Researcher: How can a nanobody hold a surface that mixes greasy side chains with charged ones and with backbone groups in need of hydrogen-bond partners? That is the problem posed by this site on a WYL domain-containing protein from Paenibacillus.

The target is: MSVKELEKLIGQVIEIIYEDKSGNITQRRVEVHGIKGGLLRATCLTTGGPRVFRTANILAWRQAKARYAG

The starting nanobody is: EVQLVESGGRLVRTGGSLRLSCAASGFISRIYSMGWFRQAPGKEREVVAAISVKRGSKWHADSVKGRFTISRDNAKNTVYLQMNSLKPEDTAVYYCAARAAGDNEWDMKFYWGQGTQVTVSS

Predicted starting complex, target first:
């Protein structure tokens, strides 16, 4: 994922499969705010709060397609 | 670069079992995770299962929990998808995917295999 592709995701909702520090794996919907230094800044829509995710711990992701943009 | 080659897809009967394999080659040391996706006709590609290379932690989609199991052979850089109790709705092209770092952690790339067809007949 290039910086150019990530900039297209800012303000968009994606689904990630994320492994936390404890080894727990969860599926989360997040709104992407930015990426820098291996960190993805987002709002976690499951919990409703701001969150920073390590990109190295994202096991899988897909862009949630905007049904109305397409 | 990372290359992925899937194998094992075929026609099976409802209730049958099948094991898919995906061998990784190239810059495999940069792989963070691997997984299986599937795409049925007229549907979007969906993630089925994922495995962390570092910890071996596994995740399975709710639609396949208890029936499918992802696993990895570290020595061969191969992931498997054991598929049991197959249903017609599991019919799809199954893709292996790997998420690997480029020069930076934020340069994550997805690599995809060619896909292998699984068809479940009633």
């Amino acid at each position: 994922m290039s910086v150019k592709e990530l900039e297209k995701l800012i303000g968009q909702v994606i689904e990630i499969i994320y492994e936390d520090k404890s080894g727990n794996i969860t599926q989360r919907r997040v709104e992407v705010h930015g990426i820098k230094g291996g960190l993805l800044r987002a709002t976690c829509l499951t919990t409703g709060g701001p969150r920073v995710f390590r990109t190295a711990n994202i096991l899988a992701w897909r862009q949630a397609k905007a049904r109305y943009a397409g | 670069e990372v290359q992925l080659v899937e194998s094992g897809g075929r026609l099976v009967r409802t209730g049958g079992s099948l094991r898919l394999s995906c061998a990784a080659s190239g810059f495999i040391s940069r792989i963070y995770s691997m997984g299986w996706f599937r795409q049925a006709p007229g549907k979007e590609r969906e993630v089925v299962a994922a495995i962390s290379v570092k910890r071996g932690s596994k995740w399975h989609a709710d639609s396949v929990k208890g029936r499918f199991t992802i696993s990895r052979d570290n020595a061969k850089n191969t992931v498997y998808l054991q598929m049991n109790s197959l249903k017609p709705e599991d019919t799809a092209v199954y893709y292996c995917a790997a998420r690997a770092a480029g020069d930076n952690e934020w340069d994550m790339k997805f690599y995809w295999g060619q896909g292998t067809q699984v068809t479940v007949s009633s």

Modeller: Every structure and outcome here is a computational estimate, and none is measured. Numbering runs sequentially along each chain, without an antibody scheme.

Researcher: The first step changes binder lysine 58 to methionine in CDR2 and aspartate 107 to serine in CDR3. Lys58 grazes target Ile25, and Asp107 has no lasting contact. Is binding preserved?

Modeller: Preserved and greatly improved, by prediction, so both mutations enter the running best. Met58 still grazes Ile25, Ser107 brushes target Met1, and binder Trp106 and Met108 gain packing. Neither mutation can be credited alone.

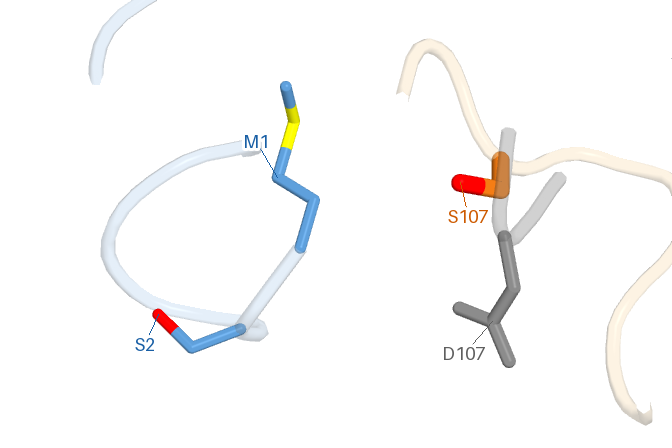
Binder aspartate 107 (gray) to serine (orange), with target Met1 and Ser2 (blue). These views use one predicted model apiece and draw its polar contacts as dashes; a bond that most other predictions lack is treated as absent in the text.

Researcher: Binder Ser33, in CDR1, rests against target Leu59 and hydrogen-bonds to its backbone. Tell me what serine 33 to arginine does to affinity.

Modeller: It lowers predicted affinity sharply. No reliable pose emerges, but arginine is probably too large to sit so near the target's strand.

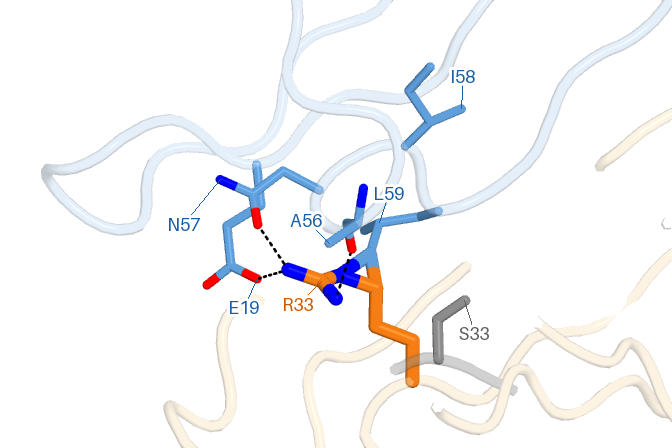
Binder serine 33 to arginine, with target Glu19 and Ala56 through Leu59.

Researcher: Binder Arg55, in CDR2, forms a salt bridge with target Glu19, touches Gly23 and bonds to the Lys21 backbone. Is arginine 55 to glycine harmful or helpful?

Modeller: Very harmful, as modelled. Glycine holds no contact, the pose shifts, and binder Ser33 and Arg99 each lose a hydrogen bond. The arginine appears to help position the whole binder.

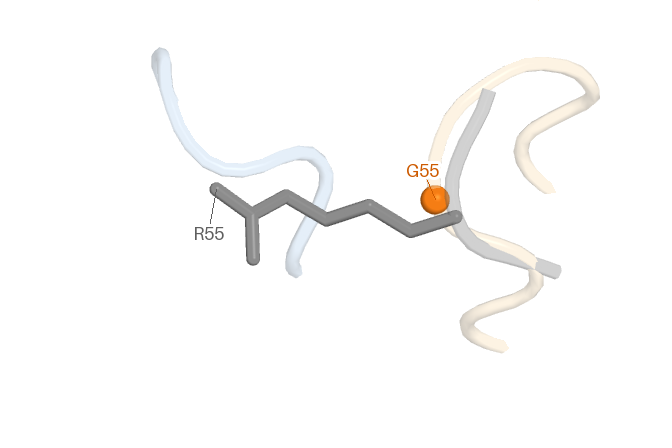
Binder arginine 55 to glycine, with the old binder overlaid on the new pose and no target residue near enough to draw.

Researcher: Binder Tyr32 lies against target Ala56, and binder Trp106 against target Gly37 and Gly38. Is binding better with tyrosine 32 to arginine plus tryptophan 106 to aspartate?

Modeller: No, it is predicted to be worse. In a shifted pose, Arg32 skims target Glu19 and Asp106 forms a salt bridge with target Arg54, while binder Ser33 loses target Leu59. The new charge pair seemingly cannot repay the lost contacts.

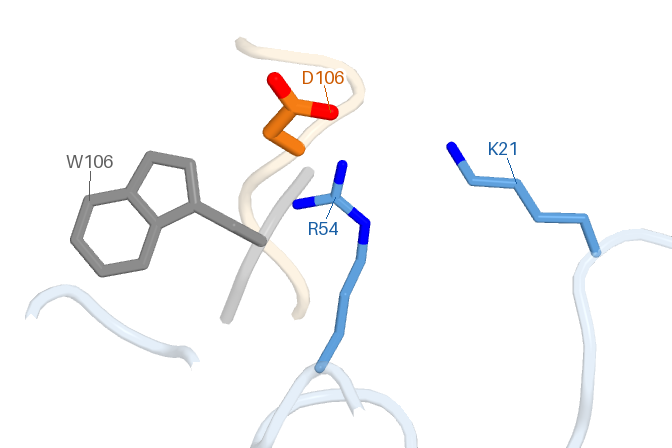
Binder tryptophan 106 to aspartate, with target Lys21 and Arg54 and the old binder overlaid on the new pose.

Researcher: Binder Phe110, in CDR3, sits against target Ala60 and Trp61. What would you expect phenylalanine 110 to alanine to do to binding?

Modeller: Probably weaken it greatly. Alanine makes no stable contact, and two CDR2 hydrogen bonds disappear. This position likely needs enough length to reach Trp61.

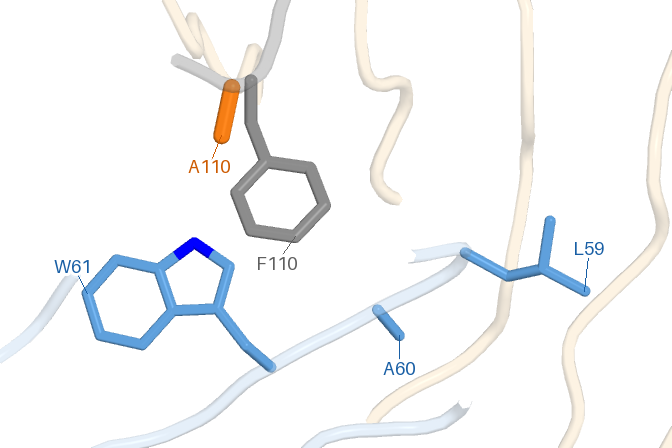
Binder phenylalanine 110 to alanine, with target Leu59, Ala60 and Trp61.

Researcher: Binder Ser33 holds target Leu59, while binder Glu105 has no regular partner. Is binding preserved with serine 33 to arginine plus glutamate 105 to aspartate?

Modeller: No, predicted binding is much reduced, with no trustworthy pose. Arg33 does that alone, so this says little about Asp105.

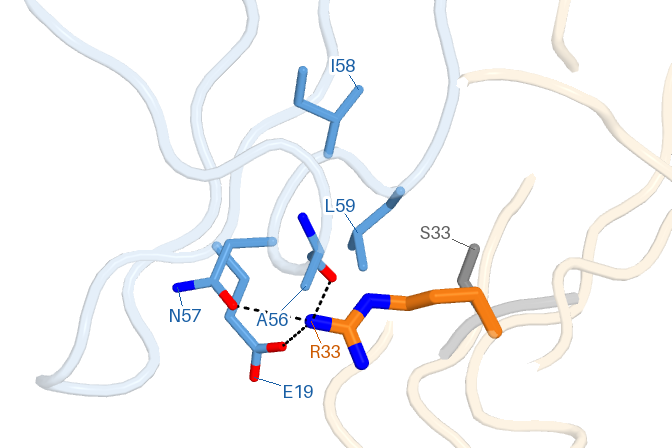
Binder serine 33 to arginine, with target Glu19, Ala56, Asn57, Ile58 and Leu59.

Researcher: Tell me what tyrosine 32 to leucine does to affinity, at the CDR1 contact with target Ala56.

Modeller: It lowers computed affinity substantially. Leucine still meets Ala56, while contacts elsewhere are both gained and lost. They do not clearly explain the drop.

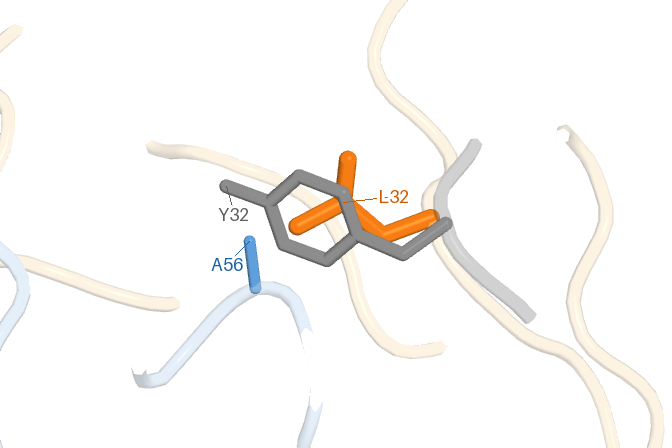
Binder tyrosine 32 to leucine, with target Ala56.

Researcher: Is phenylalanine 110 to arginine harmful or helpful, where the binder's ring meets target Ala60 and Trp61?

Modeller: Helpful, by prediction, and it joins the running best. Arg110 lies against Trp61 and hydrogen-bonds to its backbone. Binder Phe37 and Arg99 also gain contact with Trp61, though CDR2 loses some contacts. Arginine plausibly supplies both a long stem for packing and a polar tip.

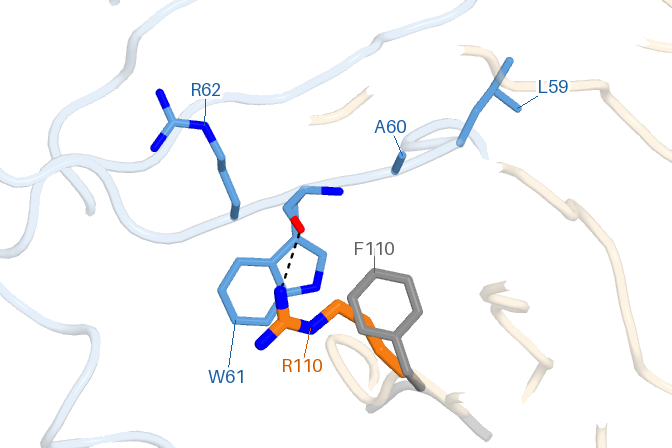
Binder phenylalanine 110 to arginine, with target Leu59 through Arg62.

Researcher: Binder Trp106 now touches target Met1 and Leu6. Binder Met108 nestles among target Leu9, Ile35, Thr55, Ile58 and Trp61, its backbone bonding to Trp61. Is binding better with tryptophan 106 to aspartate plus methionine 108 to threonine?

Modeller: No, far worse, as modelled. In a different pose, Asp106 only brushes target Arg54 and Ala56, while Thr108 touches Ala56 and bonds to its backbone. Lost hydrophobic packing is the likely cause, though the mutations' effects cannot be separated.

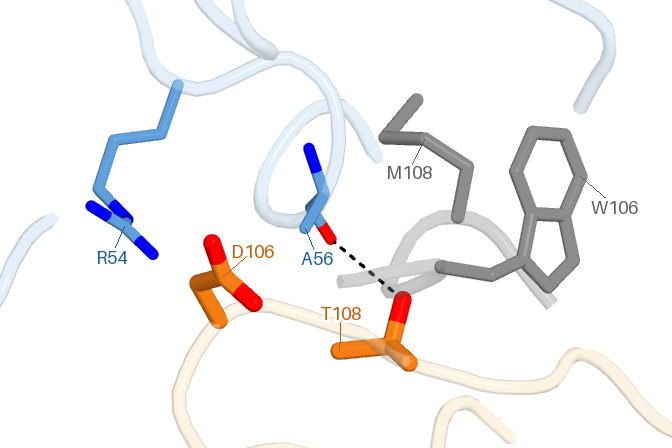
Binder methionine 108 to threonine and tryptophan 106 to aspartate, with target Arg54 and Ala56 and the old binder overlaid on the new pose.

Researcher: Binder Met58 just reaches target Ile25. What would you expect methionine 58 to phenylalanine to do to binding?

Modeller: Probably nothing, and the running best keeps methionine. Phenylalanine meets Ile25 just as lightly, suggesting a peripheral position.

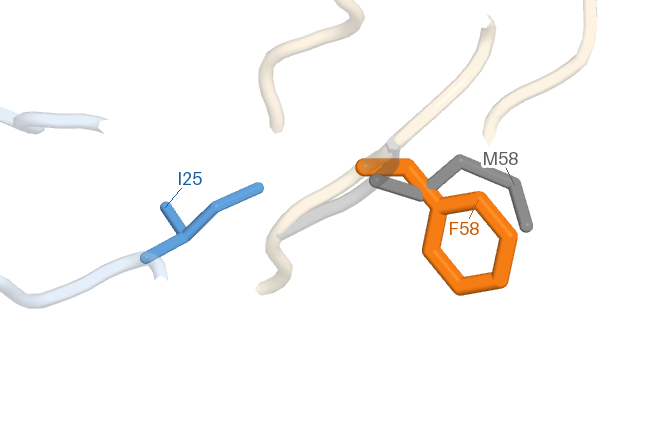
Binder methionine 58 to phenylalanine, with target Ile25.

Researcher: Binder Ser107 now rests on target Thr55. Is binding preserved with serine 107 to tyrosine?

Modeller: No, it is predicted to fall steeply. Tyrosine finds no lasting contact, perhaps because its ring cannot fit where serine sits.

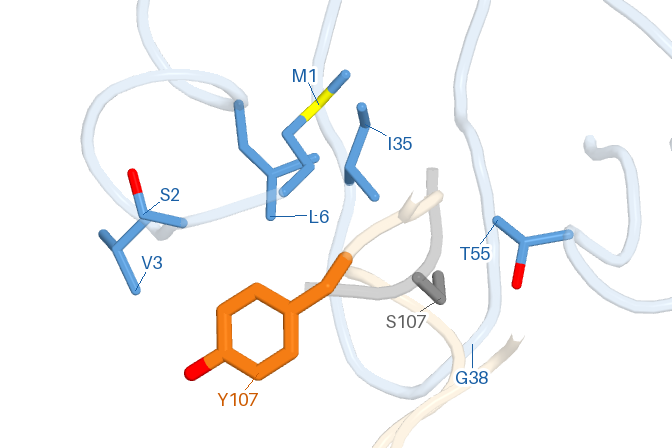
Binder serine 107 to tyrosine, with target residues including Val3, Ile35 and Thr55.

Researcher: Binder Glu105 now grazes target Gly37. Tell me what glutamate 105 to glycine does to affinity.

Modeller: It lowers predicted affinity greatly. Glycine has no stable contact, but losing so faint a touch explains little. Added flexibility might unsettle CDR3.

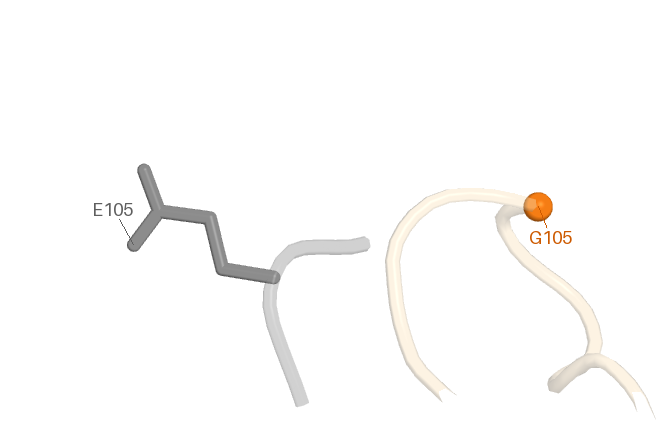
Binder glutamate 105 to glycine, with the old binder overlaid on the new pose and no target residue near enough to draw.

Researcher: Is serine 33 to aspartate harmful or helpful, where the binder bonds to the backbone of target Leu59?

Modeller: Very harmful, by prediction, and the pose is uncertain. Aspartate is bigger, charged and normally cannot donate a side-chain hydrogen bond. Together with arginine's result, this suggests a need for a small, neutral donor.

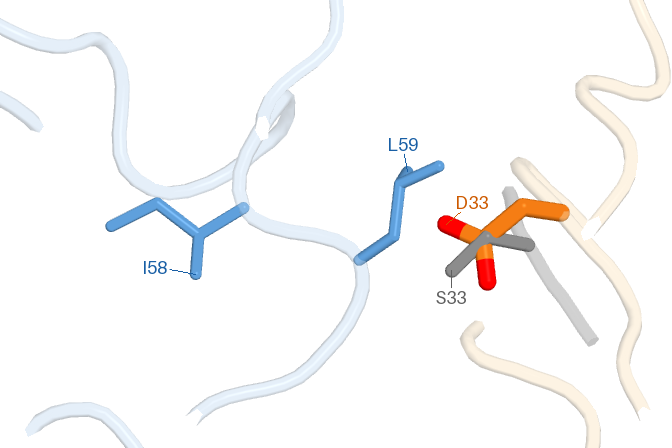
Binder serine 33 to aspartate, with target Ile58 and Leu59.

Researcher: Binder Arg99, in CDR3, bonds to the backbones of target Thr55 and Ile58 and leans on Trp61. Is binding better with arginine 99 to leucine?

Modeller: No, modelled binding is far worse. Leucine touches Ile58 and Trp61 without those bonds, and binder Met108 loses some packing and its backbone bond. Greasy contact apparently cannot replace arginine's hydrogen bonding.

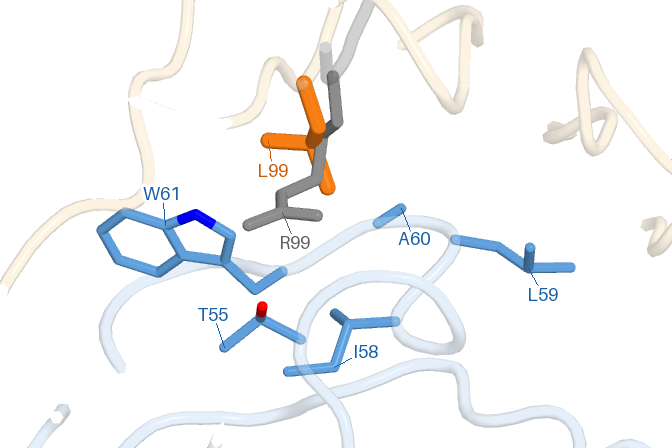
Binder arginine 99 to leucine, with target Thr55 and Ile58 through Trp61.

Researcher: What would you expect serine 107 to arginine to do to binding, at the binder's contact with target Thr55?

Modeller: Probably weaken it severely. Arginine meets target Val3 instead, and binder Phe37 and Arg99 lose target Trp61. As with tyrosine, bulk may disturb how the loop sits.

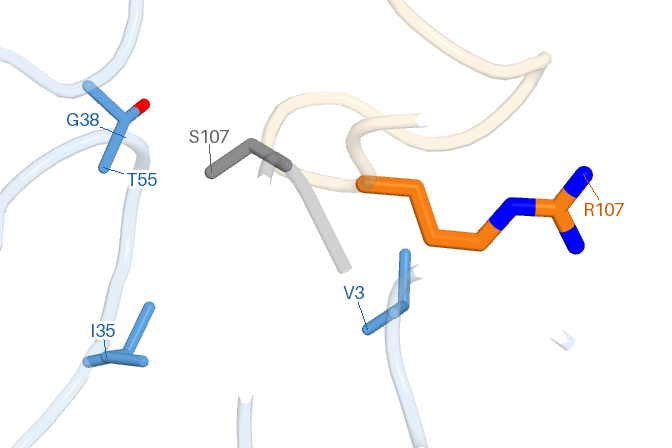
Binder serine 107 to arginine, with target Val3, Ile35, Gly38 and Thr55.

Researcher: Binder Ser57, in CDR2, hydrogen-bonds to target Glu19 and touches Ile25. Is binding preserved with serine 57 to valine?

Modeller: No, computed binding is much reduced. There is no dependable pose, but I infer a cost from replacing a hydroxyl with a branched hydrocarbon beside Glu19's charge.

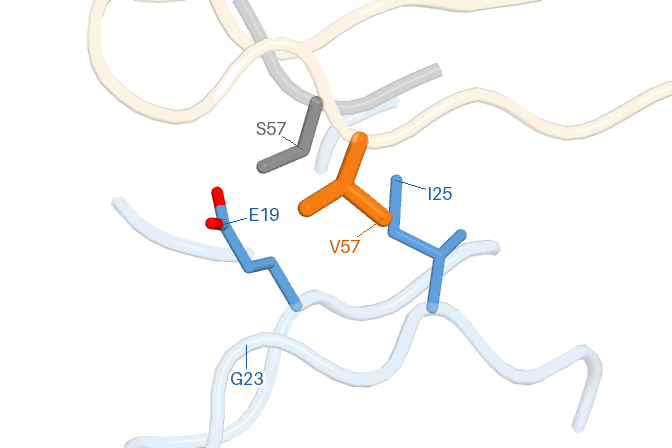
Binder serine 57 to valine, with target Glu19, Gly23 and Ile25.

Researcher: Binder Ser107 contacts target Thr55, and binder Arg110 holds target Trp61. Tell me what serine 107 to alanine plus arginine 110 to serine does to affinity.

Modeller: The pair lowers predicted affinity sharply. Each new residue only skims its partner, and position 110 loses its hydrogen bond. That fits a need for length at 110, but Ala107 may contribute.

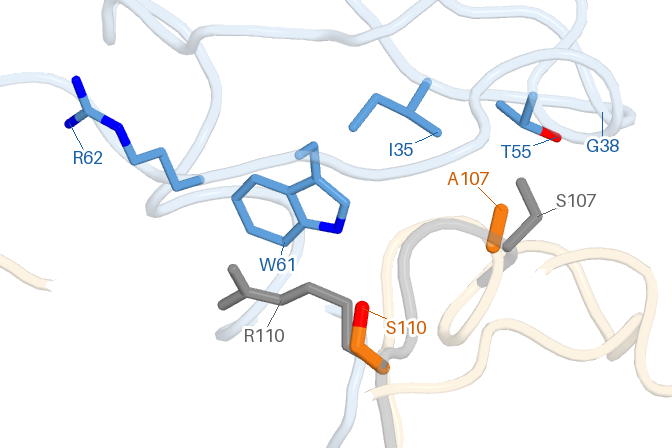
Binder serine 107 to alanine and arginine 110 to serine, with target residues including Thr55 and Trp61.

Researcher: Which design ranks highest overall?

Modeller: The one carrying lysine 58 to methionine, aspartate 107 to serine and phenylalanine 110 to arginine. It is predicted to bind far better than the start, with moderate confidence in its interface.

Its sequence is: EVQLVESGGRLVRTGGSLRLSCAASGFISRIYSMGWFRQAPGKEREVVAAISVKRGSMWHADSVKGRFTISRDNAKNTVYLQMNSLKPEDTAVYYCAARAAGDNEWSMKRYWGQGTQVTVSS

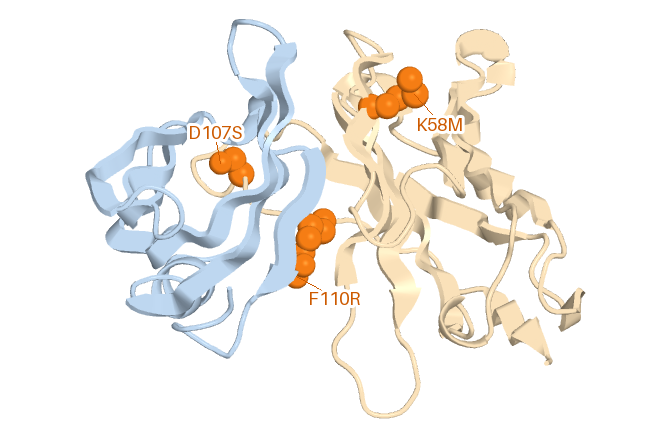
The final complex, with the target pale blue, the binder pale orange and side chains differing from the start as orange spheres.

Researcher: What does this target want from a binder?

Modeller: The predictions favor hydrogen bonds to the target backbone from Thr55 to Trp61, supplied by a small serine at binder position 33, long arginines at 99 and 110, and tyrosine at 32. Target Glu19 suits a positive charge at binder position 55 and a hydroxyl at 57. Hydrophobic packing comes from binder Met108 and Trp106, changed only in paired mutations, and from binder Trp59, never varied, against target Ile17 and Ile25.

Binder position 58 accepts methionine or phenylalanine. The predictions disfavor bulk or charge at 33, large residues at 107, short ones at 110, leucine at 32 or 99, valine at 57, and glycine at 55 or 105.